Engineer: A loop phenylalanine marks the site on our target, crotonobetainyl-CoA:carnitine CoA-transferase.

The target sequence is: MTEYNYKQETKASDEMMAHRQKLYRLFADRPMPDEQLLTCLGLYMRSSALAKILFVNELYELILNIPGVIMEFGTWWGQNLVLFENLRAIYEPFNQSRRVIGFDSFKGYVDIAGCDRQSETIKFGGYTVSEGYQNYLEQLVDFHEKNNILGNIKKHEVVEGDVCQTVPKFFKDNPETIVALAYFDLAVYKPTKICLEAIKPHLIRGSVVMFDELNSKDYPGETVAFKEVLKSEKFTLRKSRYMTDRTMAIMD

The starting minibinder, 66 residues long, is: GEITVEEFIEELEKALADSEEIGLTPNDILIIQSFIDYFKNNLDDAPDVMFRNSVKAFEEIIASKQ

A model of the two together, with the target as the first chain:
């Protein structure tokens, strides 16, 4: 377990949380050599973790015929970046243009607005990571890229900083960018709005904009930002087969 | 029709050897070489979907040079 004094709100009972701790104990006390663990990671996945991996694959399938890059706003530990890197290798081993770009402060939630609700996760800097983690994540994504076809061409980027600054700057420096998939996991209003405004001119028919917390009572900021920025656009809303609280806006 | 990974590597190597006759661009050569390197190092381990997508991409490269 590598989380810093991290608290995340949960609706699971104390008894269920105690049961889930058994899996952490089984992992910590595993009797297998470490090198065997990497080939057997599925032993330690709950169904919710497996569903998230299946959902990331669902997103990739939606953009197979859509030009442009993959962007994640709110990278956290970076599991999705690694998944997108390997999915690119599986589905599009030849596609040098499918860049995978992650944006995160690596310092948790920032810029809380009046429409945002206070929660234990937001109050305690939930979803923070270890000090210096961005460099470790870059090493992980770089390993996978280099292990895959066309690995000598860098097609990933991890951008550290306040997304309110880094994302608009990215598009200023790279005005040619088309966004095939935008994965929003910022939860709060202001950063979500700023990133949506920045990507809006770079979306095309078929682009997918995914929201982790759309229509959430606990995290209304994404819904408010979505309605403000994209209200005049044409799109189809679709929910995930695997994670019913995840919403995809497919641009018309 | 059912090409093996070993047979695909042989076809890739032949295409590189004939690159000028075929009209392969430097980018085509980079892609083909990367396929060779990957499949030689992952002869029994490559996901089937990745293999099929690689074969399709190679066929499209060759077809584009008619």
């Amino acid at each position: 377990m590598t989380e810093y004094n991290y608290k995340q709100e949960t609706k699971a009972s104390d008894e269920m949380m105690a049961h889930r701790q058994k899996l952490y104990r089984l992992f910590a006390d595993r009797p297998m050599p470490d090198e065997q663990l990497l080939t057997c990671l599925g032993l330690y996945m709950r169904s919710s973790a497996l569903a998230k991996i299946l959902f990331v694959n669902e997103l990739y399938e939606l953009i197979l015929n859509i030009p442009g890059v993959i962007m994640e706003f709110g990278t956290w530990w970076g599991q999705n970046l690694v998944l997108f890197e390997n999915l690119r290798a599986i589905y599009e081993p030849f596609n040098q243009s499918r860049r995978v770009i992650g944006f995160d402060s690596f310092k948790g939630y920032v810029d809380i607005a009046g429409c945002d609700r206070q929660s234990e996760t937001i109050k305690f800097g939930g979803y923070t990571v270890s000090e210096g983690y961005q460099n470790y994540l870059e090493q992980l994504v770089d390993f996978h890229e280099k292990n895959n076809i066309l690995g000598n061409i860098k097609k990933h980027e991890v951008v550290e900083g306040d997304v309110c600054q880094t994302v608009p700057k990215f598009f200023k420096d790279n005005p040619e960018t088309i966004v095939a998939l935008a994965y929003f996991d910022l939860a709060v209003y202001k950063p979500t709005k700023i990133c949506l405004e920045a990507i809006k001119p770079h979306l095309i028919r078929g682009s997918v904009v995914m929201f982790d917390e759309l229509n959430s009572k606990d995290y209304p900021g994404e819904t408010v930002a979505f309605k403000e920025v994209l209200k005049s656009e044409k799109f189809t809303l679709r929910k995930s087969r695997y994670m019913t609280d995840r919403t995809m806006a497919i641009m018309d | 029709g059912e090409i093996t990974v070993e047979e695909f590597i042989e076809e890739l190597e032949k295409a590189l050897a004939d690159s000028e006759e075929i009209g392969l661009t430097p980018n085509d050569i980079l892609i083909i070489q990367s396929f060779i390197d990957y499949f030689k190092n992952n002869l029994d381990d490559a996901p089937d979907v990745m293999f099929r997508n690689s074969v399709k991409a190679f066929e499209e490269i060759i077809a584009s040079k008619q």

How do they meet?

Analyst: All structures and binding outcomes here are computed, not measured. On binder helix 2, Asn27 hydrogen-bonds to target Gln96, while Leu30, Ile31, Ser34, Phe35, Tyr38 and Phe39 line the target loop from Asn148 to Ile153. On binder helix 3, Val49, Met50, Asn53 and Ala57 cover the target stretch from Ala89 to that phenylalanine, Phe94.

Engineer: What happens with Val49→Leu/Ala57→Leu, both on helix 3?

Analyst: Predicted binding is weaker. Originally, Val49 rests against target Ile90 and Tyr91, and Ala57 against target Phe94; this candidate has no reliable placement. Both edits add bulk, so crowding is plausible, but the pair alone cannot show where.

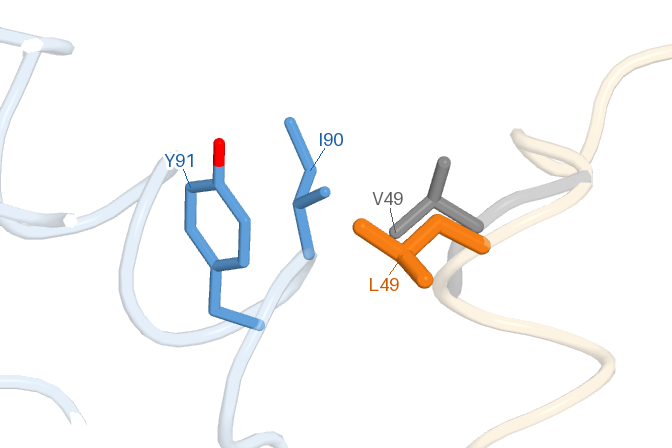
Val49→Leu is shown beside target Ile90 and Tyr91, with the old side chain gray, the new one orange and target residues blue. In every panel, a dashed line is a polar contact in that particular model; the text counts only contacts that most of the models share.

Engineer: And Glu2→Asp, in the binder's opening loop?

Analyst: Predicted binding is essentially unchanged, so the starting design stays. The edit shortens the side chain and keeps its negative charge, and neither version makes lasting contact with the target.

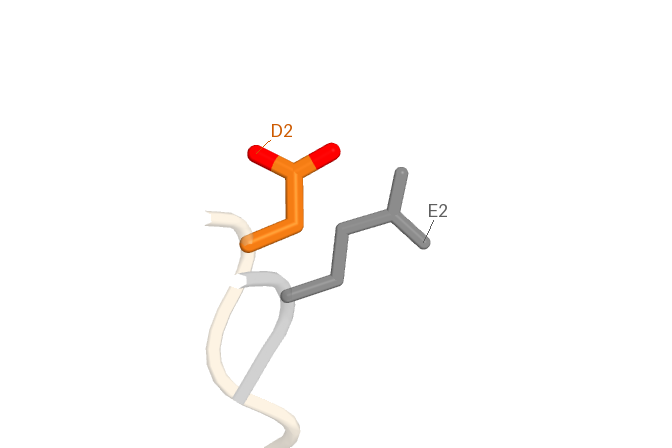
Glu2→Asp is shown, with no target residue near enough to draw.

Engineer: What about Phe35→Lys on helix 2?

Analyst: It makes predicted binding much weaker. Phe35 lies against target Ile149, whereas the lysine candidate cannot be placed with confidence. A likely cost is putting a charge among hydrophobic side chains, where water has little access.

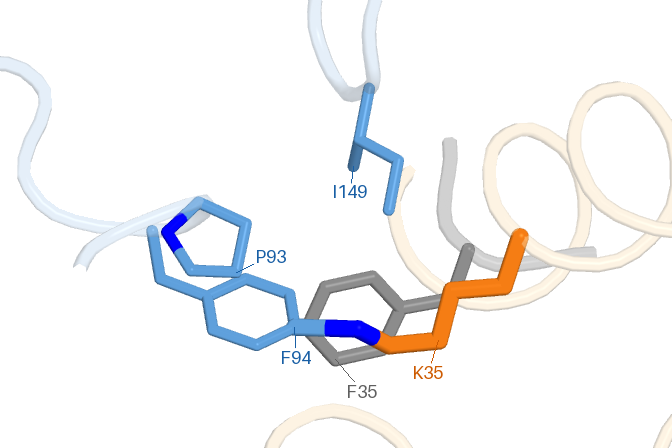
Phe35→Lys appears with target Pro93, Phe94 and Ile149.

Engineer: How does the neighboring Ser34→Leu fare?

Analyst: Predicted binding is far weaker. Ser34 nestles against target Leu150 and hydrogen-bonds to its backbone. Leucine lacks the hydroxyl and needs more room, either of which could explain why no dependable pose emerges.

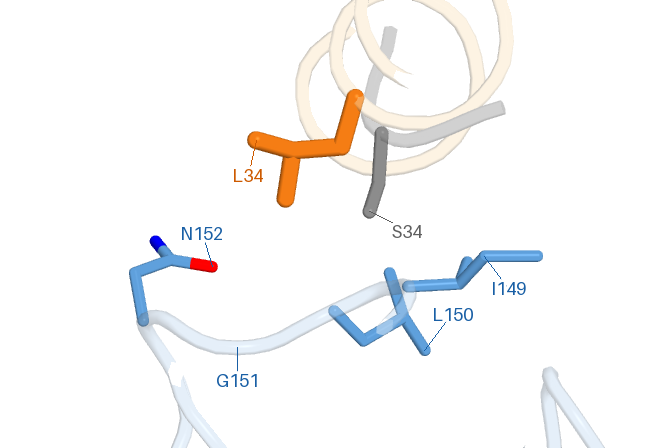
Ser34→Leu is drawn beside target Ile149, Leu150, Gly151 and Asn152.

Engineer: And Leu30→Glu/Ser34→Asp, along that same helix?

Analyst: This candidate has weaker predicted binding and an uncertain pose. Leu30 normally touches target Leu150 and Ile153, beside the Ser34 hydrogen bond. Carboxylates probably suit that hydrophobic surface poorly, though their separate effects are unknown.

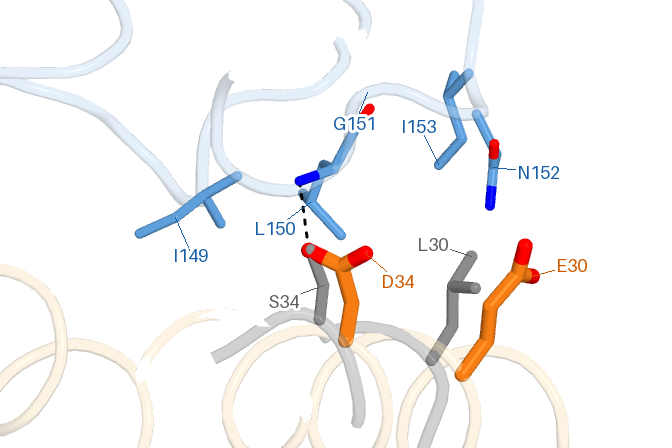
Leu30→Glu/Ser34→Asp is shown along the target loop from Ile149 to Ile153.

Engineer: What comes of Glu2→Asp/Val5→Ile, in the opening loop and helix 1?

Analyst: Predicted binding is stronger, making this the best design so far, and both edits carry forward. Neither position steadily touches the target before or after, so contacts do not explain the gain. Since Glu2→Asp alone makes little difference, Ile5 or the combination may be responsible.

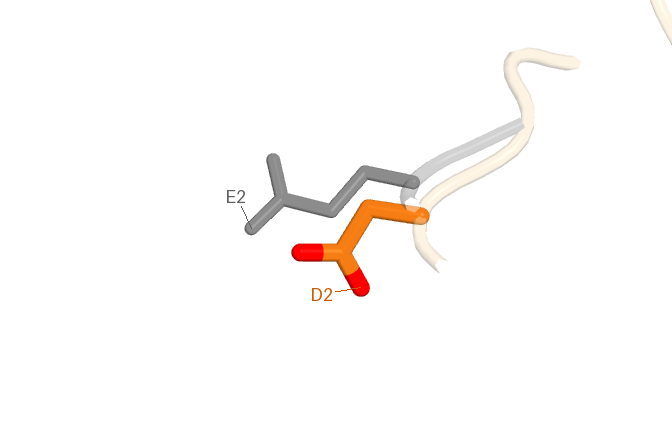
Glu2→Asp is pictured without target residues, as none lies close enough.

Engineer: How about Tyr38→Phe/Ser54→Thr, on helices 2 and 3?

Analyst: The pair weakens predicted binding. Tyr38 leans on target Asn148 and Ile149, and Ser54 just grazes target Pro93 and Ile149. Losing tyrosine's hydroxyl or adding threonine's methyl could be the cost, but the new pose is too uncertain to tell.

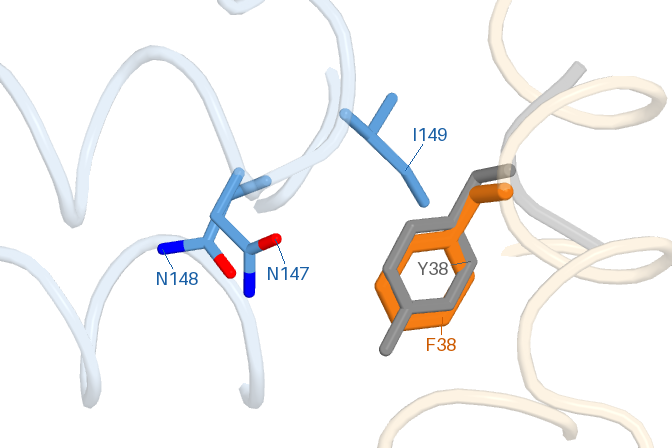
Tyr38→Phe appears beside target Asn147, Asn148 and Ile149.

Engineer: What does Leu30→Tyr do on helix 2?

Analyst: Predicted binding comes out weaker. Tyrosine keeps leucine's contacts with target Leu150 and Ile153 and adds a hydrogen bond to the backbone of target Asn152. Those contacts do not account for the loss; perhaps the bond fails to repay stripping water from the hydroxyl.

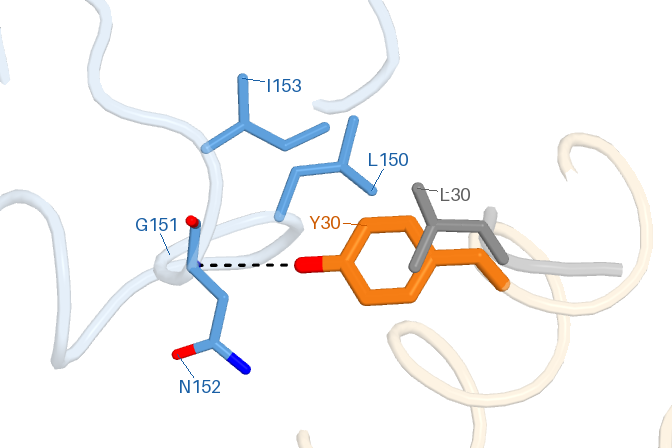
Leu30→Tyr is drawn with target Leu150, Gly151, Asn152 and Ile153.

Engineer: And Ser34→Leu, now with Asp2 and Ile5 in the binder?

Analyst: Again, predicted binding is much weaker. Serine's hydrogen bond to the backbone of target Leu150 is impossible for leucine's side chain, and no trustworthy pose results. The preference for serine apparently persists.

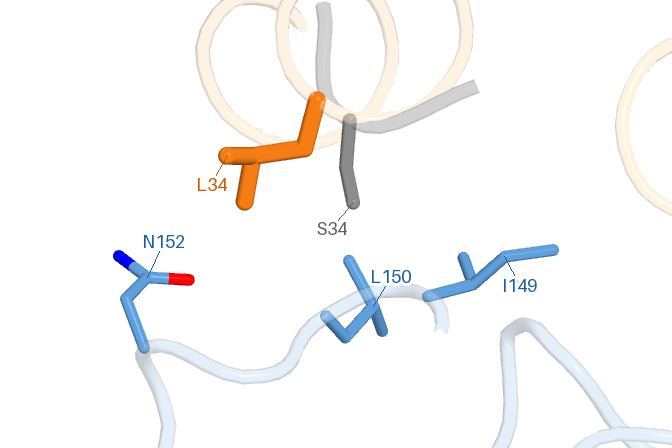
Ser34→Leu is shown near target Ile149, Leu150 and Asn152.

Engineer: Where does Tyr38→His/Ser54→Met land?

Analyst: Its predicted binding is far weaker, with no clear placement. Histidine offers a smaller, more polar ring where Tyr38 meets target Asn148 and Ile149. Methionine adds length where Ser54 brushes target Pro93 and Ile149. Either could spoil the fit.

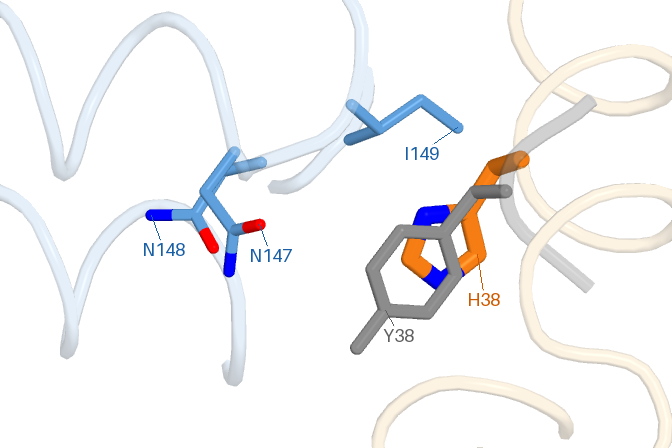
Tyr38→His is pictured with target Asn147, Asn148 and Ile149.

Engineer: What about Val49→Leu/Ser54→Glu on helix 3?

Analyst: Together they give much weaker predicted binding. Val49's contacts with target Ile90 and Tyr91 have no reliable counterpart, because the pose is unresolved. Glutamate may bring an unwelcome charge near target Pro93 and Ile149, though this candidate does not isolate it.

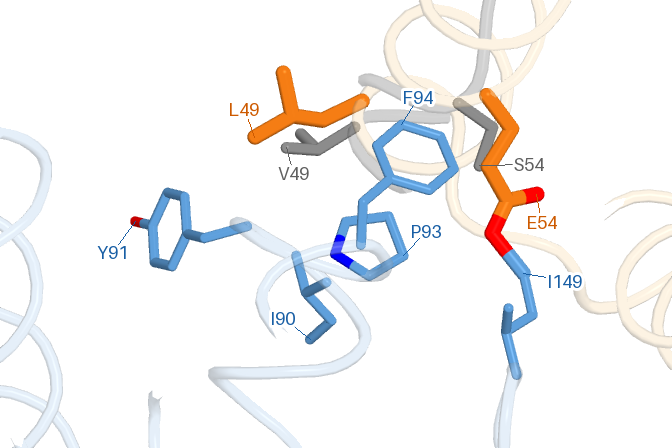
Val49→Leu/Ser54→Glu appears with target Ile90, Tyr91, Pro93, Phe94 and Ile149.

Engineer: And Val49→Leu alone?

Analyst: Stronger predicted binding makes this the best design so far, so Leu49 stays. Like valine, it touches target Ile90 and Tyr91, and its longer reach probably fills the space better. This points to Ala57→Leu and Ser54→Glu as the likely liabilities in the earlier pairs.

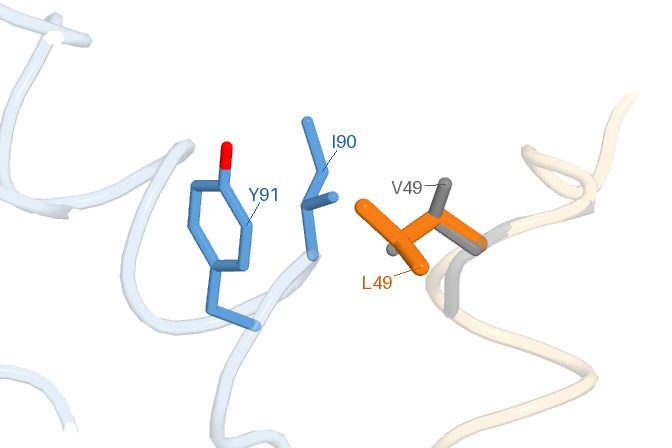
Val49→Leu is drawn against target Ile90 and Tyr91.

Engineer: How does Leu49→Trp compare?

Analyst: Predicted binding becomes far weaker. Leucine's fit against target Ile90 and Tyr91 gives way to an uncertain pose. The spot seems to accommodate a little more than valine, but not a rigid double ring.

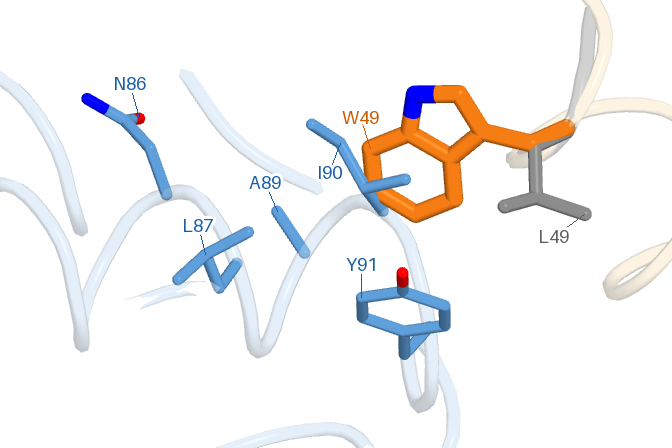
Leu49→Trp is laid onto the earlier design's pose, near target Asn86, Leu87, Ala89, Ile90 and Tyr91.

Engineer: And Ala57→Leu by itself?

Analyst: The result is much weaker predicted binding. Alanine's methyl sits against target Phe94, while the leucine candidate finds no convincing placement. Presumably the longer side chain takes space the target's ring needs.

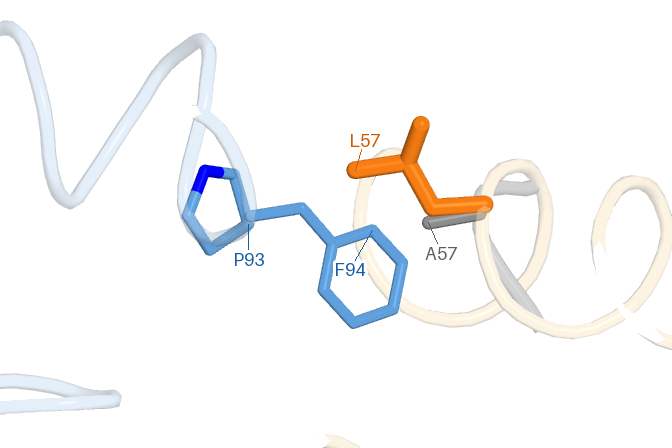
Ala57→Leu is shown beside target Pro93 and Phe94.

Engineer: What happens with Phe35→Ala on helix 2?

Analyst: Predicted binding is much stronger, and Ala35 joins the best design so far. Phe35 touches target Ile149, but alanine meets target Phe94 instead. Binder Ile31, Ser54 and Ile61 also gain contact with Phe94, while binder Leu30 loses target Leu150 and binder Met50 loses target Ile149.

Removing the binder's ring seems to open a pocket between helices 2 and 3 for the target's ring. Lysine, being long and charged, would not offer the same nonpolar hollow.

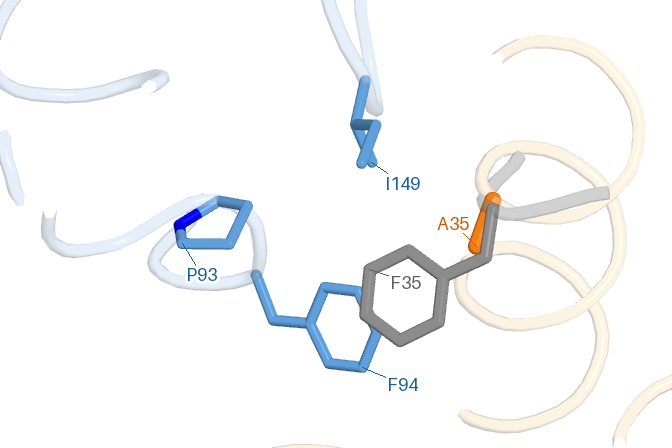
Phe35→Ala appears with target Pro93, Phe94 and Ile149.

Engineer: What about Pro47→Leu/Ala57→Tyr, in a binder loop and helix 3?

Analyst: That leaves predicted binding far weaker. Leu47 settles against target Ile90, which proline only skims. Tyr57 touches target Phe94 as alanine does, but binder Ile61 loses that contact. Crowding by tyrosine would agree with Ala57→Leu, although losing proline's backbone restraint could also matter.

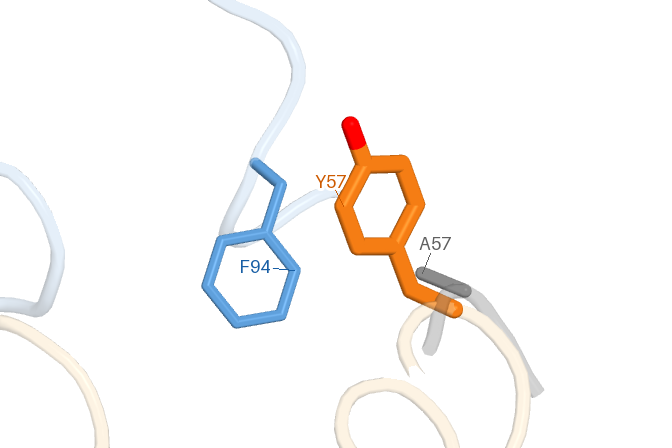
Ala57→Tyr is drawn beside target Phe94.

Engineer: Which design is best overall?

Analyst: The one carrying Glu2→Asp/Val5→Ile/Phe35→Ala/Val49→Leu. Its predicted binding is much stronger than the starting design's, and its interface is confidently modelled.

Its sequence is: GDITIEEFIEELEKALADSEEIGLTPNDILIIQSAIDYFKNNLDDAPDLMFRNSVKAFEEIIASKQ

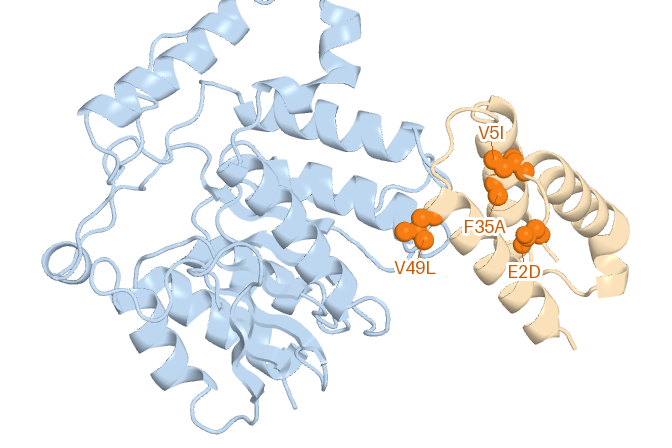
The whole final complex shows the target in pale blue and the binder in pale orange, with side chains that differ from the start as orange spheres.

Engineer: So what does this target want from a binder?

Analyst: The predictions favor room for target Phe94, with small binder residues Ala35, Ser54 and Ala57 flanked by hydrophobic Ile31 and Ile61. Against target Ile90 and Tyr91, they favor a medium aliphatic side chain, Leu49. Along the target loop from Asn148 to Ile153, they favor aliphatic Leu30, small hydrogen-bonding Ser34 and probably aromatic Tyr38, which changes only in paired edits.

Binder Asn27 hydrogen-bonds to target Gln96, and binder Asn53 to the backbone of target Ile90 and Tyr91, while binder Phe39 and Met50 add hydrophobic contact. No candidate tests alternatives there.

On the binder, the predictions argue against leucine at 34, lysine at 35, tryptophan at 49 and bulk at 57. Tyrosine at 30 is disfavored too, as are, less certainly, acidic side chains at 30 and 34 and anything larger than serine at 54.